A tryptophan on a loop of the target, a ParB/Sulfiredoxin domain-containing protein from Chitinophagaceae, offered a broad aromatic face beside a stretch of acidic residues. An 84-residue minibinder was set against this site. Every structure and binding outcome here came from prediction, and nothing was measured.

Target: MLKIISKENLATFIVENEIALIPTHAKLSLPIINRMYRKMSAGIRFPAIKVEGRLICDGHHRYLASLLAKFPLERIPGMITSATSGVQWTSVCFEETDWDTSEEINFLNAQDAEYNNIDIAELAVLLQ

Starting binder: DDEKLEKARLYIKFAVRRLKKQYDDDEEFDEEEILNFFEEVLEIAESSDYEEALEYFEDQVKDHYEDYADELYNIFEAVYEILQ

The predicted pose of the binder on its target:
């Protein structure tokens, strides 16, 4: 089990595994993937991803985290438009910059706790 | 109610901010315009019903935000779940 998802071990994972779904985003935030990976590894559940055909419509970060943590997520139908375009996972830029602020992280932690029917203090203990 | 509306506004703020990061090299992506658009969606959702809010949303996205349509639709659905 990986303790931290790095660019290098994520790139290796992508190459060594045949990932079934196709991304529609050119960039993703590695810190966001890591936070979700840690949460899933601790047993925290996340909402379904949205899929149309093989294209991911919503939930790229949690999809990758779920594969890495071996924590299956539900799938529900998503929407695609004429602007939706699949790319190769090897073409996705995994940015080391955290897109989330501390305020946003706190908000998302509260949502995750609510979704799992635990309080925020209990979530904090699980993630230690 | 006021608690759900505040939560929806925070969600929109953070979701649109993430879209700005995703589209940070797109000169036509306007974070403030999209935030203002969602304020109008919330006003309609509060004063009317889901069908009217969805109709407004879809018309505006088709006319002004077609390049981001699926992304904005995802936000709209999440917002409406919060408002339930």
């Amino acid at each position: 089990m990986l303790k931290i998802i790095s660019k290098e071990n994520l790139a290796t994972f992508i190459v060594e595994n045949e990932i079934a779904l196709i991304p529609t985003h050119a960039k993703l935030s590695l810190p966001i993937i890591n936070r979700m990976y840690r949460k899933m590894s601790a047993g925290i559940r996340f909402p379904a991803i949205k899929v149309e055909g093989r294209l991911i419509c919503d939930g790229h970060h949690r999809y990758l985290a779920s594969l890495l943590a071996k924590f299956p997520l539900e799938r529900i139908p998503g929407m695609i438009t004429s602007a939706t375009s699949g790319v190769q996972w090897t073409s996705v830029c995994f940015e080391e910059t955290d897109w989330d602020t501390s305020e946003e992280i706190n908000f998302l932690n509260a949502q995750d706790a609510e979704y799992n029917n635990i309080d925020i203090a209990e979530l904090a203990v699980l993630l230690q | 109610d006021d608690e759900k509306l505040e939560k929806a506004r925070l969600y929109i703020k953070f979701a649109v901010r993430r879209l700005k990061k995703q589209y940070d090299d797109d000169e036509e992506f306007d974070e403030e315009e999209i935030l203002n658009f969602f304020e109008e969606v919330l006003e309609i959702a509060e004063s009317s019903d889901y069908e009217e809010a969805l109709e407004y949303f879809e018309d505006q996205v088709k006319d002004h935000y077609e390049d981001y349509a699926d992304e904005l639709y995802n936000i709209f659905e999440a917002v409406y779940e919060i408002l339930q």

The binder's helix 1 ran past that tryptophan, W99, and the target's D100, E104 and F107. Its helix 4 lay against the target's K50, C57, D58 and M79. Each candidate made its swaps in the best design so far, called the baseline. Swaps always refer to binder residues.

## Candidate 1

For the F14->V/D67->N variant, the predicted binding affinity improved. In helix 1, F14 had rested against the target's E103, E104 and F107. The smaller valine kept E104 and reached L108, while the binder's R18 gained contact with W99. Loop position 67 only grazed the target's A83 before and after. A closer fit of helix 1 was a plausible cause, though neither swap was tested alone. Both were carried forward.

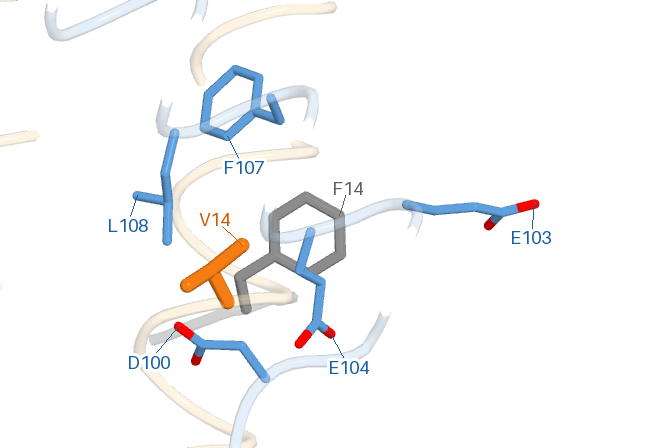
F14->V near the target's E104, F107 and L108, with the old side chain gray, the new one orange and target residues blue. Dashes in these pictures mark polar contacts in a single prediction; the description keeps to bonds found in a majority of the models.

## Candidate 2

On the matter of R18->E/N74->I, predicted binding suffered badly, and no reliable placement emerged. In the baseline, R18 lay against the target's I32 and W99 and formed a salt bridge with D100. N74, on helix 4, hydrogen-bonded to the target's K50 and C57 backbone and touched D58. Glutamate would bring a negative charge toward D100, and isoleucine's side chain cannot hydrogen-bond, so either could have been responsible.

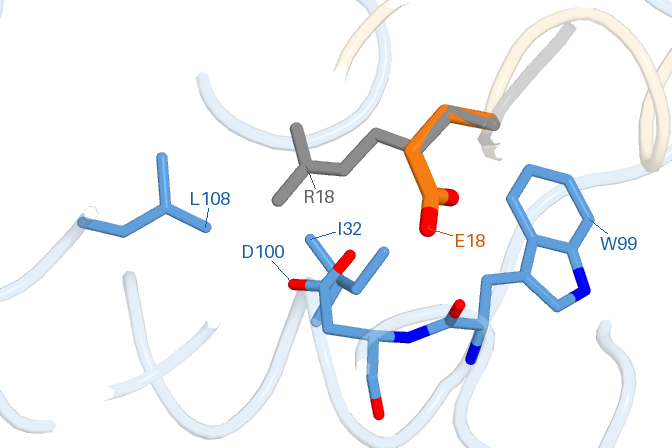
R18->E laid onto the earlier pose, beside the target's I32, W99 and D100.

## Candidate 3

R18->K/Q22->W/E77->R in the binder: likely a far poorer binder than the baseline. K18 kept the target's W99 but lost I32 and D100, suggesting that positive charge alone could not replace arginine. W22 spread from the target's H25 onto K27 and W99. On helix 4, R77 hydrogen-bonded to the target's P77 backbone but replaced the salt bridge to K50 with a meeting of like charges. The added contacts apparently did not compensate.

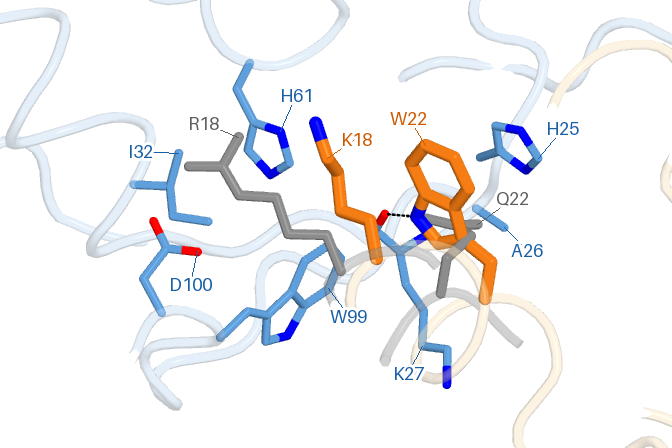
Q22->W and R18->K among the target's H25, K27, I32, W99 and D100.

## Candidate 4

When K7->R/R18->A was introduced into the baseline, predicted binding declined steeply, leaving no trustworthy model of the complex. Early in helix 1, K7 had paired with the target's E114, which arginine could in principle also do. Alanine at 18 had neither the reach for I32 and W99 nor the charge for D100, making it the likelier culprit.

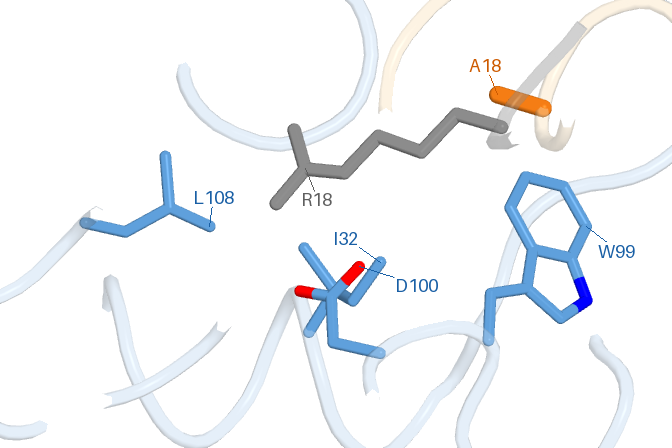
R18->A with the target's I32, W99, D100 and L108.

## Candidate 5

For the L10->M/R18->M variant, the predicted affinity fell sharply. M10 kept leucine's contact with the target's F107 and added E103 and E104. M18 lay against the target's W99 and H61 but gave up I32 and the D100 salt bridge. A long nonpolar chain seemed to supply only part of what arginine did, although the swap at 10 could also have contributed.

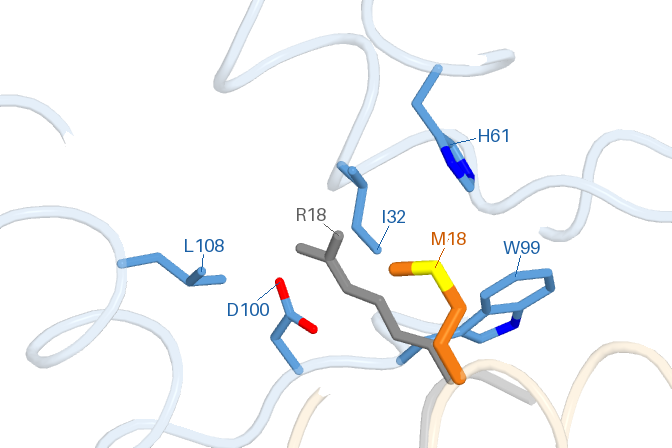
R18->M beside the target's I32, H61, W99 and D100.

## Candidate 6

As for L10->F/E77->D, predicted binding was essentially unaffected, and the baseline stayed. F10 touched the target's E103 and E104 as well as F107, with no evident benefit. D77, though shorter than glutamate, preserved the salt bridge to the target's K50, so either acid appeared adequate there.

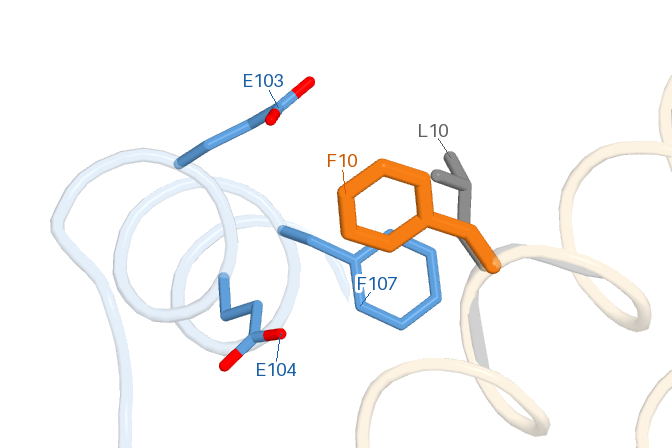
L10->F against the target's E103, E104 and F107.

## Candidate 7

L10->F/Q22->H in the binder: likely much weaker than the baseline. F10 made the same contacts as in candidate 6, where it had been tolerated, so suspicion fell on histidine at the end of helix 1. Yet H22 sat against the target's H25 just as glutamine had. The contacts did not explain the drop.

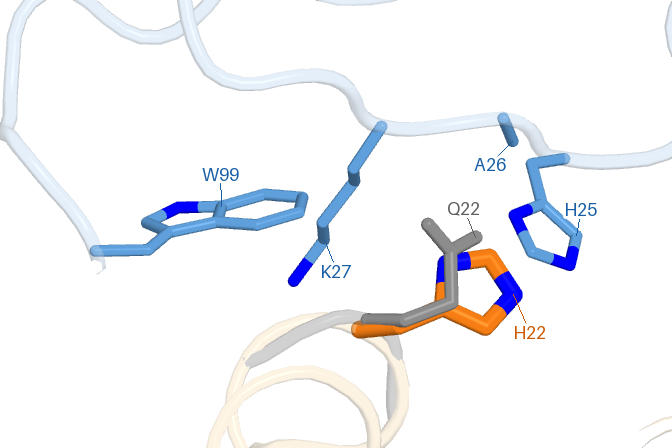
Q22->H near the target's H25, K27 and W99.

## Candidate 8

When Q22->H/D25->N/E77->I entered the baseline, modelled binding declined heavily. H22 again touched the target's H25. Neutralizing the binder's loop residue D25 removed its salt bridge to K27, and I77 lost the one to K50. Elsewhere, the binder's K7, D70 and E71 lost polar bonds to E114, T84 and H25, respectively. The missing charge pairs may have mattered, but H22 had already appeared in a large decline without those swaps.

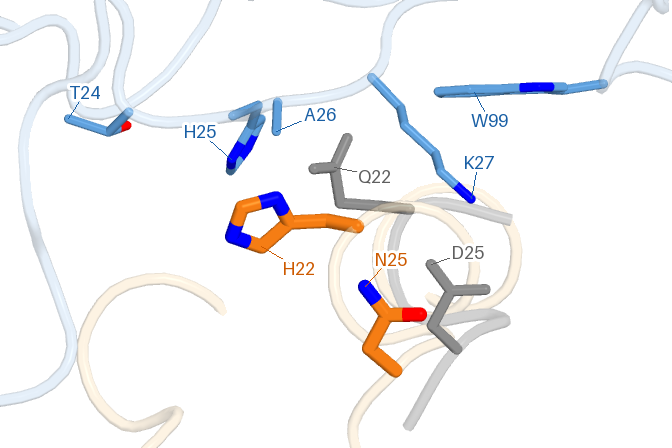
Q22->H and D25->N beside the target's H25, K27 and W99.

## Candidate 9

For the R17->K/N74->K variant, the computed affinity dropped a long way. In helix 1, K17 retained the salt bridge to the target's E104 but lost arginine's hydrogen bond to the W99 backbone. K74 still bonded to the C57 backbone but lost K50 and D58. Lysine cannot accept a hydrogen bond from K50 as asparagine can, which might have contributed. The blame could not be divided between the swaps.

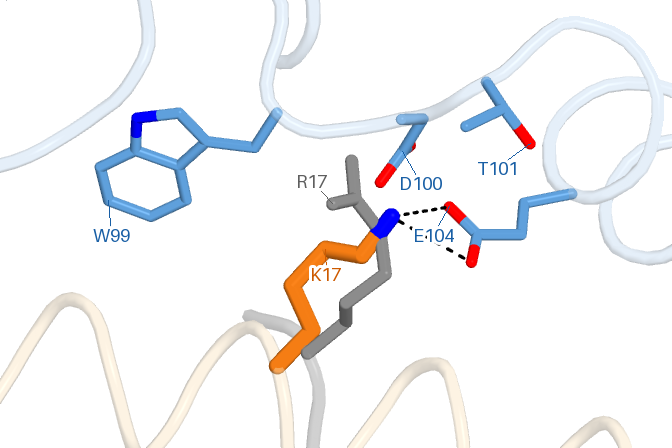
R17->K with the target's W99, D100, T101 and E104.

## Candidate 10

In the case of L10->E/K13->N, predicted binding barely moved, and neither swap was kept. E10 still leaned on the target's F107, presumably through its methylene groups. Position 13 only brushed the target's E104 as either lysine or asparagine. Both helix 1 positions seemed peripheral enough to tolerate a change of charge.

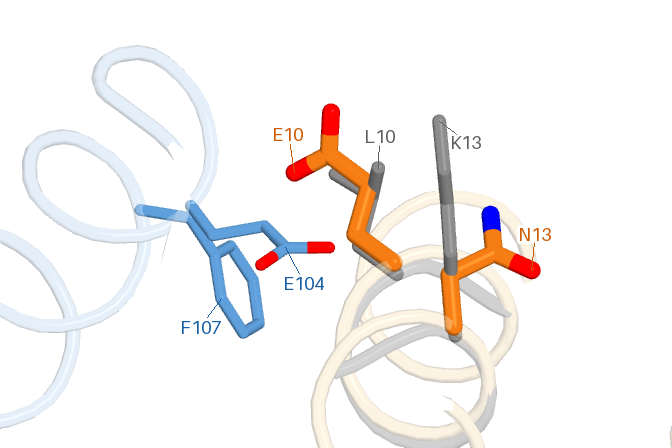
L10->E and K13->N near the target's E104 and F107.

## Candidate 11

Y11->L/K21->E/N74->D in the binder: likely a far worse binder than the baseline, with no dependable docked arrangement. Y11 had rested on the target's F107, and K21 on W99. The swaps removed an aromatic partner for F107, reversed a charge near the acidic W99 loop, and would have put an aspartate beside the target's D58. Any of these could have disrupted the interface.

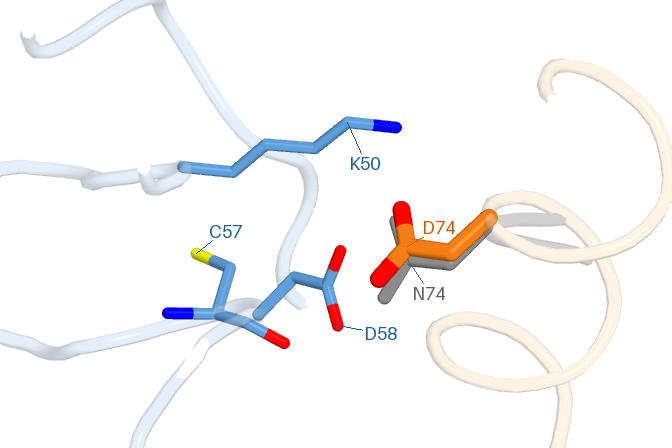
N74->D laid onto the earlier pose, with the target's K50, C57 and D58.

## Candidate 12

With R17->Q/R18->M/E71->Y introduced into the baseline, predicted binding declined severely. The binder moved to a different pose. Q17 grazed the target's E122, M18 met G43, I44, N116 and I118, and Y71 left H25 for the target's F71. Removing both arginines, and with them the salt bridges to E104 and D100, plausibly released helix 1 from its original site.

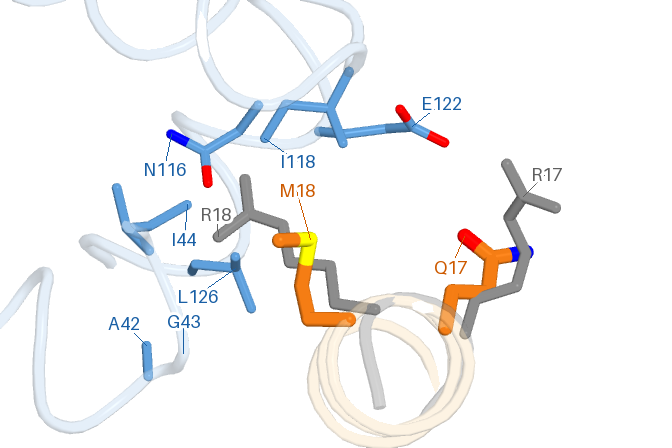
R18->M and R17->Q near the target's G43, I44, N116, I118 and E122, with the old binder laid onto the new pose.

## Candidate 13

For the R17->F/R18->K/Y73->N variant, the expected affinity was far lower, and the binder's position was left uncertain. Phenylalanine could not reproduce R17's polar bonds to the target's E104 and W99 backbone, and lysine at 18 had missed D100 in candidate 3. On helix 4, asparagine removed the ring that had covered the target's M79. Replacing R18 was the feature shared with several earlier declines.

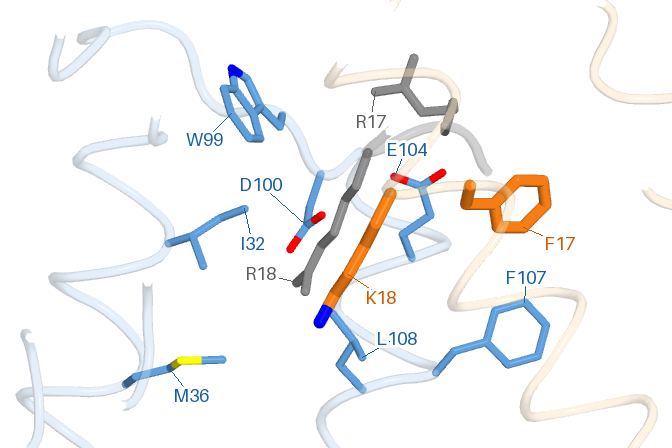
R17->F and R18->K among the target's I32, W99, D100 and E104.

## Candidate 14

On the matter of K7->E/Q22->I/E71->D, predicted binding improved. I22 kept the target's H25 and added W99, giving the tryptophan a branched nonpolar neighbor. E7 traded the salt bridge to the target's E114 for contact with F107 and a hydrogen bond to Q111, despite the like charge now nearby. D71, on helix 4, kept the hydrogen bond to H25 with less packing against it. Better coverage of the aromatic residues may have helped, but no swap could be credited alone. All three joined the baseline.

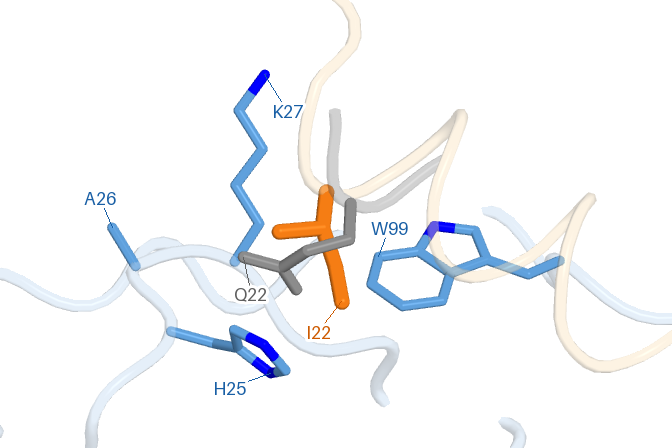
Q22->I beside the target's H25, K27 and W99.

## Candidate 15

R17->Y/D70->N/Y73->Q in the binder: likely on par with the new baseline, which was retained. Y17 exchanged the salt bridge to the target's E104 for contact with W99. N70 gave up a hydrogen bond to T84 for one to the C57 backbone and touched M79, which Q73 also still reached. These exchanges may have balanced out. With R18 in place, arginine at 17 appeared dispensable.

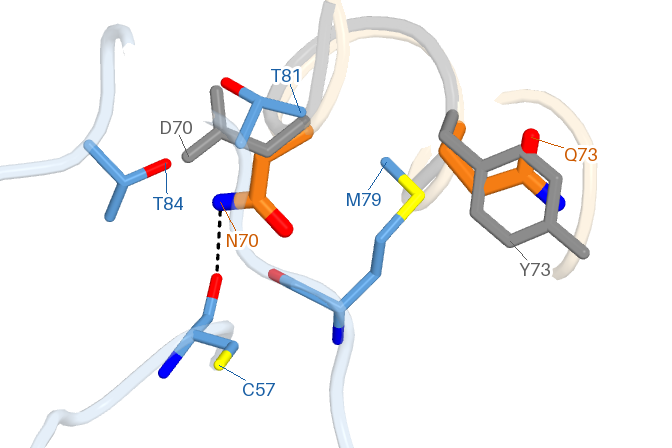
D70->N and Y73->Q with the target's C57, M79, T81 and T84.

## Candidate 16

When K13->R/A69->F/D70->A was introduced into the baseline, predicted binding held steady, and the swaps were set aside. R13 only skimmed the target's E103 and E104. On helix 4, F69 added M79 to alanine's contact with T81, while A70 lost the hydrogen bond to T84. Either the added ring offset that loss or neither mattered much.

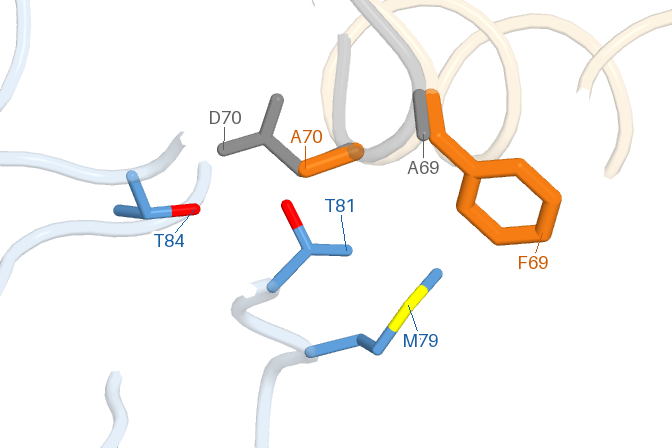
D70->A and A69->F near the target's M79, T81 and T84.

## Candidate 17

For the L10->E/Y23->R variant, the predicted affinity stayed about level, so the baseline stood. E10 again kept contact with the target's F107. Y23, at the end of helix 1, had only grazed the target's H25, and arginine found no stable partner. The binder's D25 lost its salt bridge to K27 without evident cost, suggesting that this pair alone had not explained candidate 8.

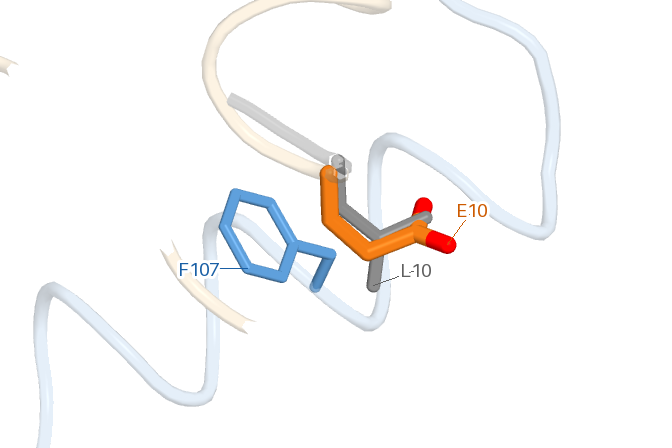
L10->E against the target's F107.

## The resulting design

Candidate 14 was the best overall, carrying K7->E/F14->V/Q22->I/D67->N/E71->D. It was predicted to bind far better than the starting design, with a confidently modelled interface.

Final binder: DDEKLEEARLYIKVAVRRLKKIYDDDEEFDEEEILNFFEEVLEIAESSDYEEALEYFEDQVKDHYENYADDLYNIFEAVYEILQ

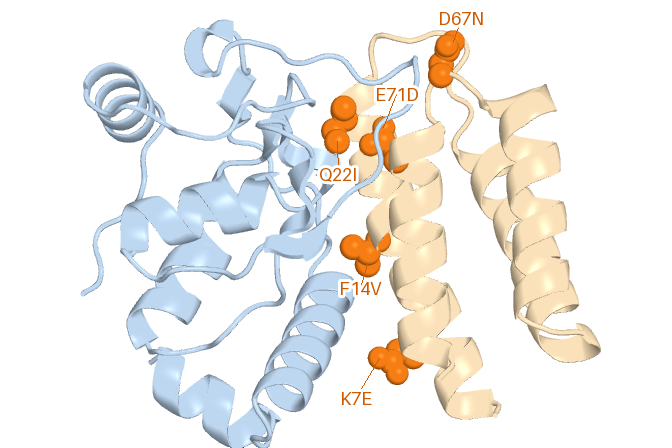
The whole final complex, with the target pale blue, the binder pale orange and side chains that differ from the start as orange spheres.

## What the target wanted

The predictions most consistently favored arginine at binder position 18, where it combined contact with the target's I32 and W99 and a salt bridge to D100. Every candidate with glutamate, lysine, alanine or methionine there fared far worse, though always alongside other swaps. Asparagine at 74, bonded to the target's C57 backbone beside D58, had similar support: isoleucine, lysine and aspartate each accompanied a large predicted loss.

Along helix 1, the favored design had compact nonpolar side chains, V14 against the target's L108 and I22 against H25 and W99. Histidine at 22 looked worth avoiding, and tryptophan appeared only in a much poorer candidate. The binder's E7 and Y11 covered F107 and its K21 touched W99, though their individual worth remained unresolved. On helix 4, the predictions favored an acid at 77 facing the target's K50 over arginine or isoleucine, and the best design used D71 to hydrogen-bond to H25.

Binder positions 10, 13, 17, 23, 69, 70 and 73 each tolerated at least one replacement, and extra contacts there brought no predicted gain. Overall, the predictions favored keeping R18, N74 and the acid at 77 while fitting nonpolar surface closely around the target's W99 and F107.